# Mutations in a nanobody against a LysM domain-containing protein

The target is a LysM domain-containing protein from Streptosporangiaceae, possibly a single domain of it. The site lies on β-strands that present aliphatic, aromatic, small polar and positively charged side chains.

Target sequence: MRTRKWALPAATMLTTALLAGFAPAAYAVPDGCTTSVNGSTAESRCTGGTGQHQVAITVLHVNPSVGYVYNIGPWVSPGQVSSASIPPGTIISIRVNKR

Starting nanobody (VHH): QVQLVESGGGMVQPGGSLRLSCAASGFTLSKYLTAWVRRAPGKGPEWVSTIDPDDDATYYADSVKGRFTISRDNAKNTLYLQMNSLKPEDTALYYCARLEDPPGSPFGFPKIYWGQGTQVTVSS

In silico complex, binder last:
Amino acid sequence: MRTRKWALPAATMLTTALLAGFAPAAYAVPDGCTTSVNGSTAESRCTGGTGQHQVAITVLHVNPSVGYVYNIGPWVSPGQVSSASIPPGTIISIRVNKR
Amino acid sequence: QVQLVESGGGMVQPGGSLRLSCAASGFTLSKYLTAWVRRAPGKGPEWVSTIDPDDDATYYADSVKGRFTISRDNAKNTLYLQMNSLKPEDTALYYCARLEDPPGSPFGFPKIYWGQGTQVTVSS
């Protein structure tokens, strides 16, 4: 488990943080993340944090020969919406990937 | 061998509460993406909720947000769905599912393991 999922300290410490021997912080990640379905589109929104988020969906395709399909939206910053089209079928899972 | 066994369903009046359990065996539940999915009479499967193993973030379908809570007890290797303020529209067979990430590609074919389901009936 990473020791930190919070934003790094303010940018004013960029050079000093390197010299102070502070271990590289775990990447700050988006927080306050939610998902929604808008028509045939899955969306992710995050209200805070830093880094990027993307919506990820797993769909049971209407064509049995296809089976389950994993689809993702673009990586975007908090405050922006990541969206992905929902393939023809039934949603099995929606979540938010974070980096 | 991977096995998922749901329980805790039953009949309840509108406004009532139920807690579903999904006992997992053959794998460590906390290492996999897991979800609740329901199938109402005459309808196809409908996603209800997901819990992400990496950060325990939870996600909900709009129809259940604020009423349902997904959780996991790692010591008991059991997934839960707390359902409050139940409505007749929540009547369905509820399944838990283990989802595997696609191998080596975001566009691979995910594999999903299902339980047998537990029936929830909400009626006056």

All structures and effects on binding are computed from predicted interfaces, not measured. Numbering is sequential along each chain and follows no antibody scheme. Every mutation is in the binder, and each mutant is built on and compared with the running best, initially the starting design.

## 1. D52W

Binder Asp52, in CDR2, forms a salt bridge with target Arg95. Replacing it with tryptophan is predicted to be strongly deleterious. The mutant has no reliable pose, probably because the indole both removes the complementary charge and crowds the space beside the arginine.

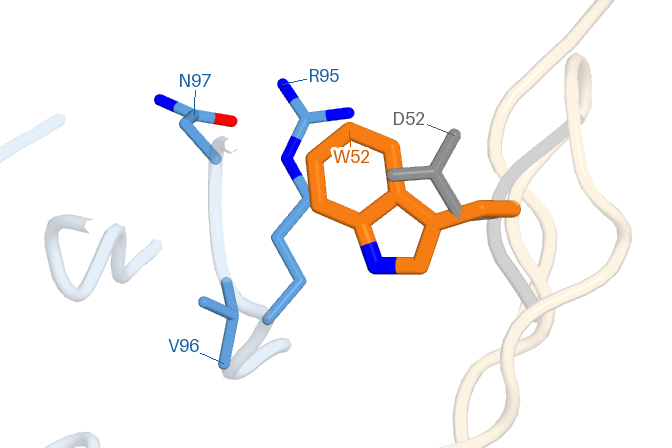
D52W laid onto the earlier design's pose, with the old side chain in gray, the new one in orange, and target Arg95, Val96 and Asn97 in blue. Here and below, any dashes link polar atoms that lie close in one sampled model; the text goes by what most predictions agree on, which may be fewer bonds.

## 2. F109V and I112Y

In CDR3, Phe109 grazes target Val66 and Tyr68, while Ile112 rests against target Tyr68 and Ile92. The double mutant comes out far behind in the prediction and cannot be placed with confidence. Tyrosine may be too bulky at position 112, but this comparison cannot separate the two mutations.

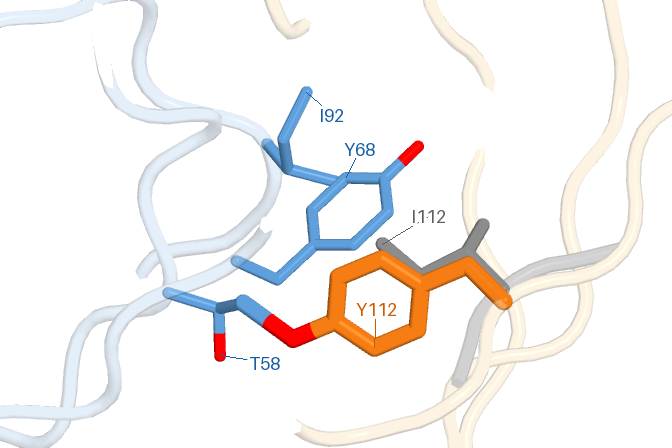
I112Y with target Thr58, Tyr68 and Ile92.

## 3. P110Q

Pro110 of CDR3 lies against target Thr58 and Tyr68. Glutamine here is predicted to be highly deleterious, and no dependable binding mode emerges. A flexible polar side chain probably substitutes poorly for a ring that offers compact nonpolar surface and restrains the loop.

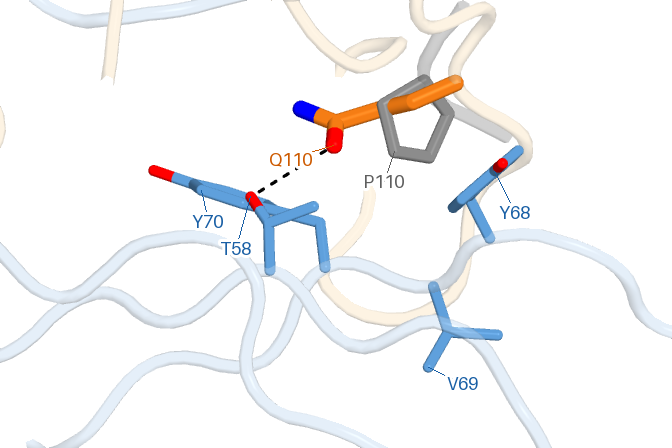
P110Q beside target Thr58, Tyr68, Val69 and Tyr70.

## 4. Y59E

Tyr59 in CDR2 contacts target Thr35, Arg95 and Val96, and hydrogen bonds to the Val96 backbone. With glutamate, the design falls far behind in the prediction and its placement becomes uncertain. Although an acid might seem suited to the nearby arginine, it probably cannot replace the broad packing surface of the aromatic ring.

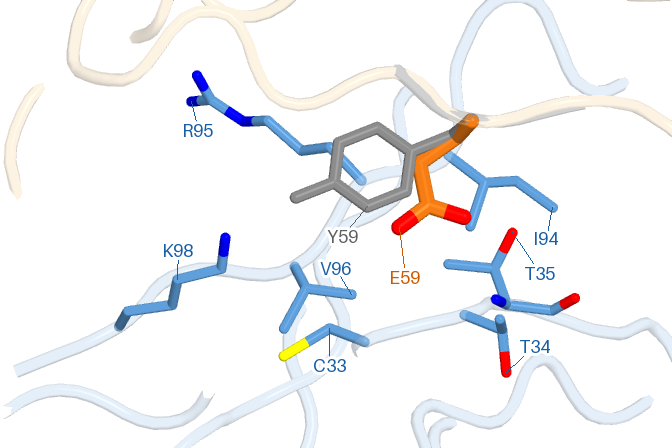
Y59E laid onto the earlier design's pose, near target residues including Thr35, Arg95 and Val96.

## 5. D101E

Asp101 in CDR3 makes no consistent contact with the target. Lengthening it to glutamate is predicted to be beneficial, and this mutant becomes the running best. Glu101 forms a salt bridge with target Arg95. Because the charge is unchanged, the likely advantage is reach: an extra methylene brings the carboxylate within pairing distance.

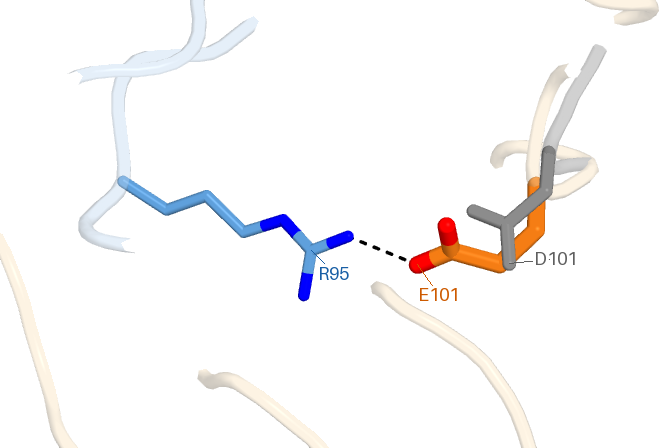
D101E with target Arg95.

## 6. P110S

In the running best, binder Pro110 touches target Thr58, Tyr68 and Val69. The serine mutant comes out far behind in the prediction, without a well-defined pose. Serine is small, so excess bulk is an unlikely cause, and the loss of proline's packing or backbone restraint is more plausible.

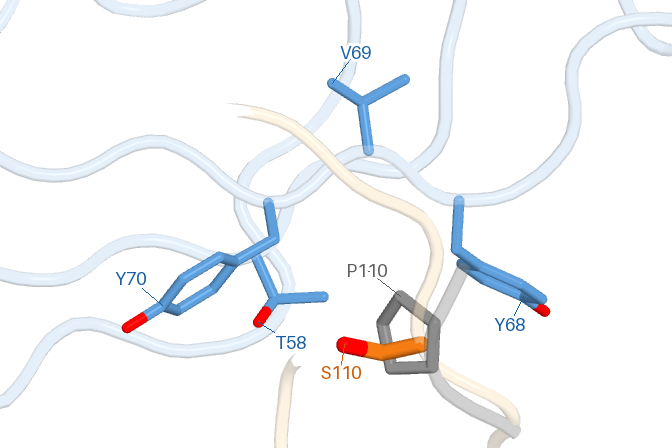
P110S with target Thr58, Tyr68, Val69 and Tyr70.

## 7. Y59V and P110Y

Binder Tyr59 sits against target Thr35, Arg95 and Val96, and binder Pro110 against target Thr58, Tyr68 and Val69. Mutating both is predicted to be severely deleterious. No convincing complex results. Shrinking one side chain and enlarging the other may disturb both patches, although their separate effects are unknown.

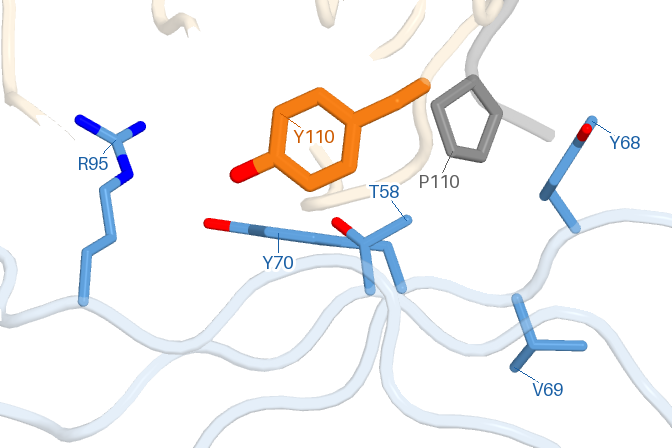
P110Y laid onto the earlier design's pose, with target Thr58, Tyr68, Val69, Tyr70 and Arg95.

## 8. P110I

Isoleucine replaces binder Pro110 where it meets target Thr58, Tyr68 and Val69. The prediction puts this mutant far behind the running best and leaves its orientation unresolved. Nonpolar character alone therefore seems insufficient, which points to the shape or rigidity of proline.

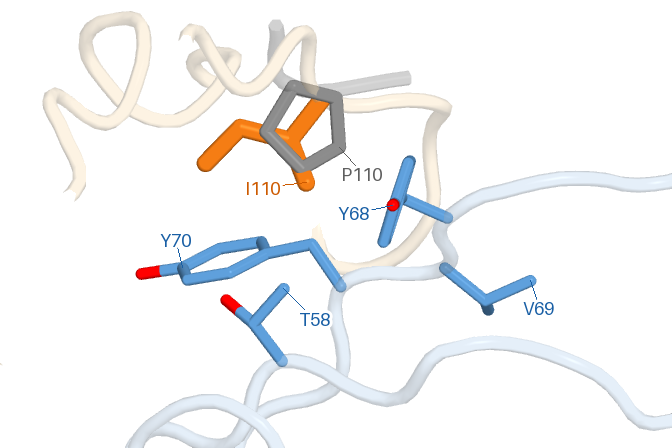
P110I near target Thr58, Tyr68, Val69 and Tyr70.

## 9. D52E

This mutation lengthens binder Asp52, a salt-bridge partner of target Arg95, while preserving its charge. It is predicted to be deleterious. Glu52 keeps the salt bridge and also lies against the arginine, but binder Tyr59 loses its hydrogen bond to the target Val96 backbone. Aspartate already reaches its partner, so the added length may only unsettle the local fit.

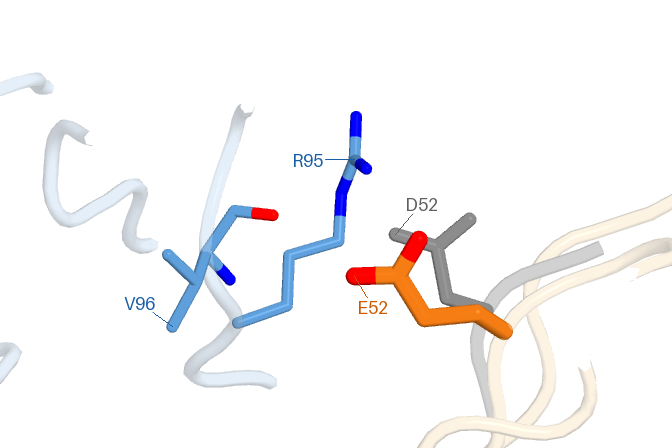
D52E with target Arg95 and Val96.

## 10. A57D and F109V

Ala57 in CDR2 makes only glancing contact with target Lys98, as does binder Phe109 with target Val66 and Tyr68. Together the mutations come out ahead in the prediction, and both join D101E in the running best.

Asp57 forms a salt bridge with target Lys98, whereas Val109 just brushes target Tyr68. Binder Thr50 and Glu101 gain packing against target Arg95, and binder Leu99 against target Ile92. The hydrogen bond from binder Tyr59 to target Val96 is lost, so it appears dispensable. The new charge pair is a plausible source of the gain, but neither mutation is tested alone. The tolerance of Val109 here suggests that I112Y was the main liability in mutant 2.

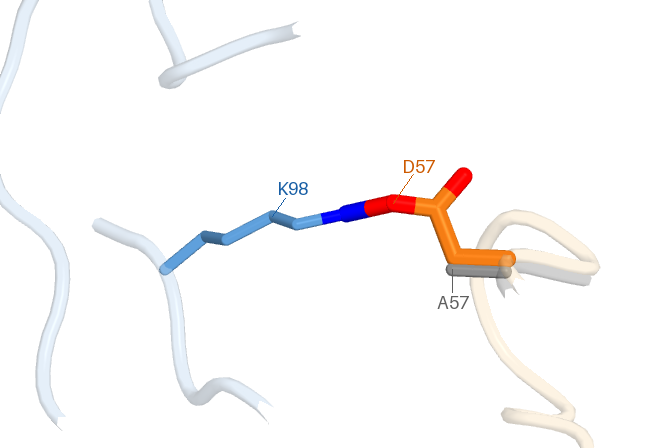
A57D with target Lys98.

## 11. A35W

Binder Ala35, in CDR1, only just reaches target Ile92. Tryptophan at this position is predicted to be strongly deleterious, and the nanobody no longer adopts a clear pose. A light contact need not imply spare room, and the indole may hold the two surfaces apart.

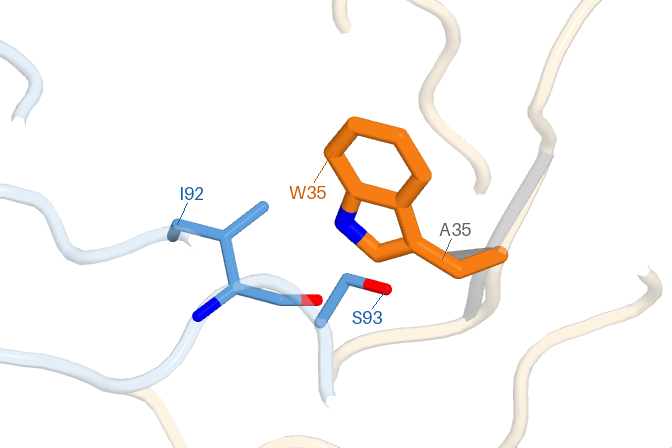
A35W laid onto the earlier design's pose, beside target Ile92 and Ser93.

## 12. T50A

Thr50 in CDR2 hydrogen bonds to target Ser93 and leans on target Arg95. Trimming it to alanine leaves the design far behind in the prediction, with no trustworthy placement. Alanine lacks both the hydroxyl and the branching methyl group, so lost hydrogen bonding and lost packing could each contribute.

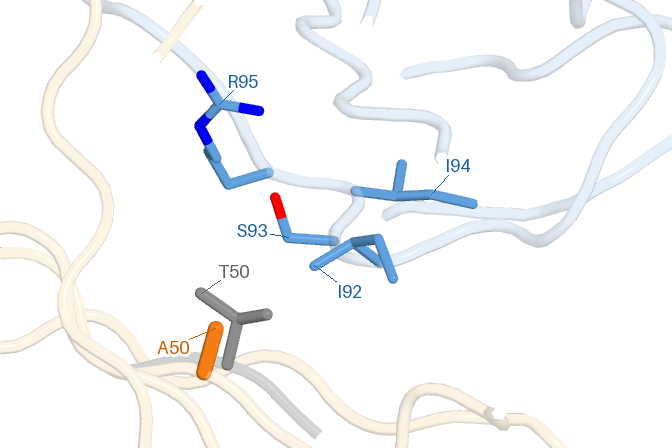
T50A with target Ile92, Ser93, Ile94 and Arg95.

## 13. D54Y

In the running best, Asp54 of CDR2 forms a salt bridge with target Arg2, outside the main site. The tyrosine mutant comes out behind in the prediction. Tyr54 finds no stable partner, and binder Glu101 loses its packing against target Arg95. Giving up a charge pair without a compensating contact is the likely cost.

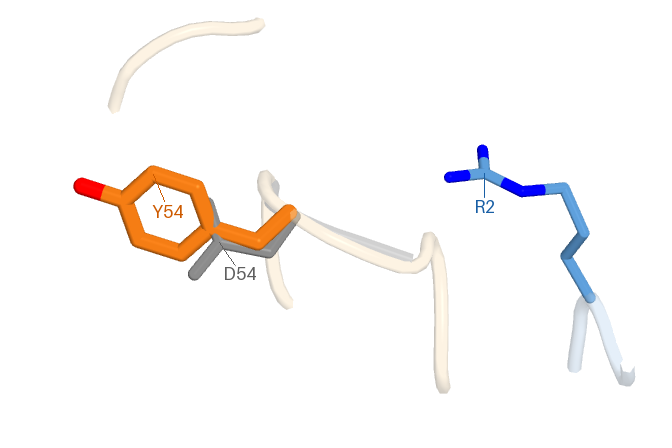
D54Y with target Arg2.

## 14. Y59G

Glycine removes the side chain of binder Tyr59, which covers target Thr35, Arg95 and Val96. The mutation is predicted to be highly deleterious and yields no reliable complex. The running best already lacks the hydrogen bond to target Val96, so the ring's packing probably matters more, although glycine may also loosen the binder's backbone.

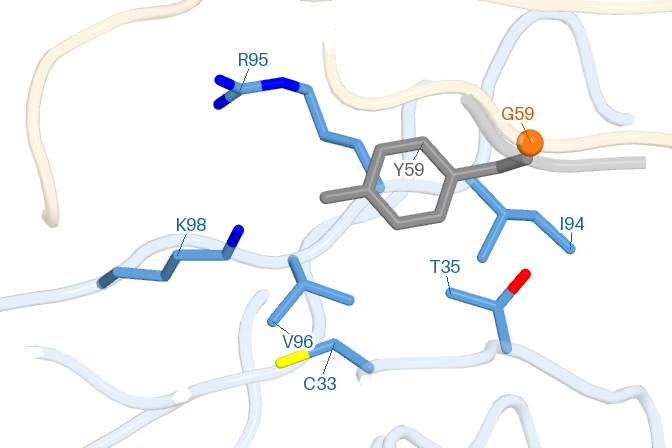
Y59G among target residues including Thr35, Arg95 and Val96.

## 15. P110I

Isoleucine is now tested in the background carrying A57D and F109V, where binder Pro110 contacts target Thr58, Tyr68, Val69 and Tyr70. This mutant also lands far behind in the prediction, with an uncertain pose. The intervening mutations apparently do not relieve the dependence on proline's compact, rigid ring.

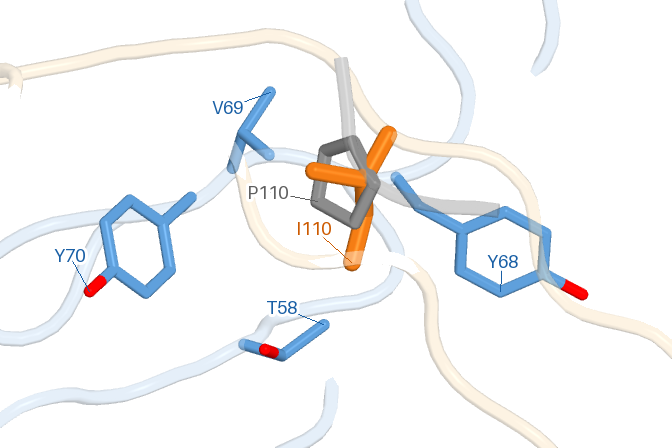
P110I alongside target Thr58, Tyr68, Val69 and Tyr70.

## 16. I112V

Binder Ile112 rests on target Tyr68, and valine shortens it by one carbon. The change is predicted to be beneficial and is carried forward. Val112 retains the contact with target Tyr68, while binder Glu101 loses its packing against target Arg95 but keeps the salt bridge. These contacts do not explain the gain, though a smaller branched side chain may fit more easily.

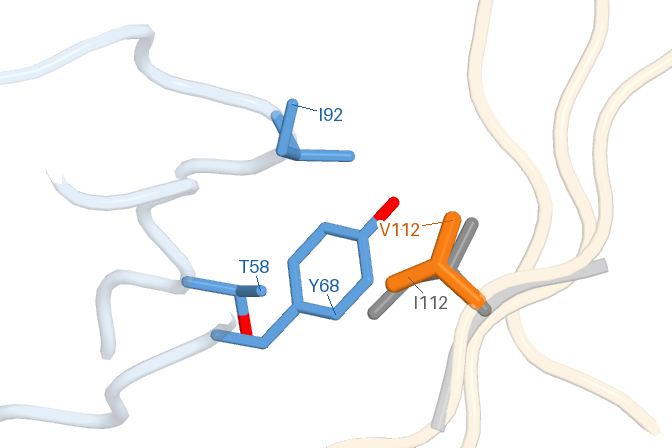
I112V with target Thr58, Tyr68 and Ile92.

## What the target wants from a binder

The best design overall is mutant 16, which carries A57D, D101E, F109V and I112V and comes out far ahead of the starting design in the prediction, with a confidently modelled interface.

Final sequence: QVQLVESGGGMVQPGGSLRLSCAASGFTLSKYLTAWVRRAPGKGPEWVSTIDPDDDDTYYADSVKGRFTISRDNAKNTLYLQMNSLKPEDTALYYCARLEEPPGSPFGVPKVYWGQGTQVTVSS

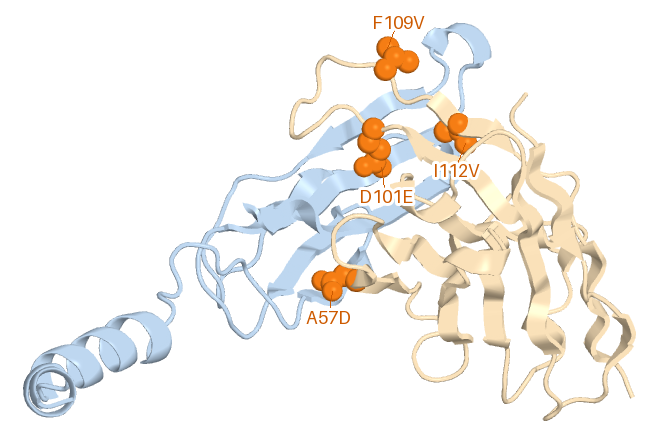
The whole final complex, with the target in pale blue, the binder in pale orange and the side chains that differ from the start as orange spheres.

The predictions favor acids of suitable length around the target's basic residues. Target Arg95 pairs with a short aspartate at binder position 52 and a longer glutamate at 101. Target Lys98 pairs with binder Asp55 and Asp57, and aspartate is preferred to tyrosine at binder position 54.

Beside these charges, they favor closely fitted packing: an aromatic tyrosine at binder position 59 over target Thr35, Arg95 and Val96, and a threonine at 50 that hydrogen bonds to target Ser93. The patch around target Tyr68 is best matched by proline at binder position 110 and a small aliphatic residue, valine, at 112. Binder framework residues Val37, Pro45, Trp47 and Trp114 cover the target strand from Thr90 to Ile94, although no mutant tests them.

The predictions argue against replacing binder Pro110, removing the ring of Tyr59 or trimming Thr50, and against large aromatic side chains at positions 35, 52 and probably 112. The changes they favor preserve this packing while adjusting side-chain size or bringing an acid within reach of a positive charge.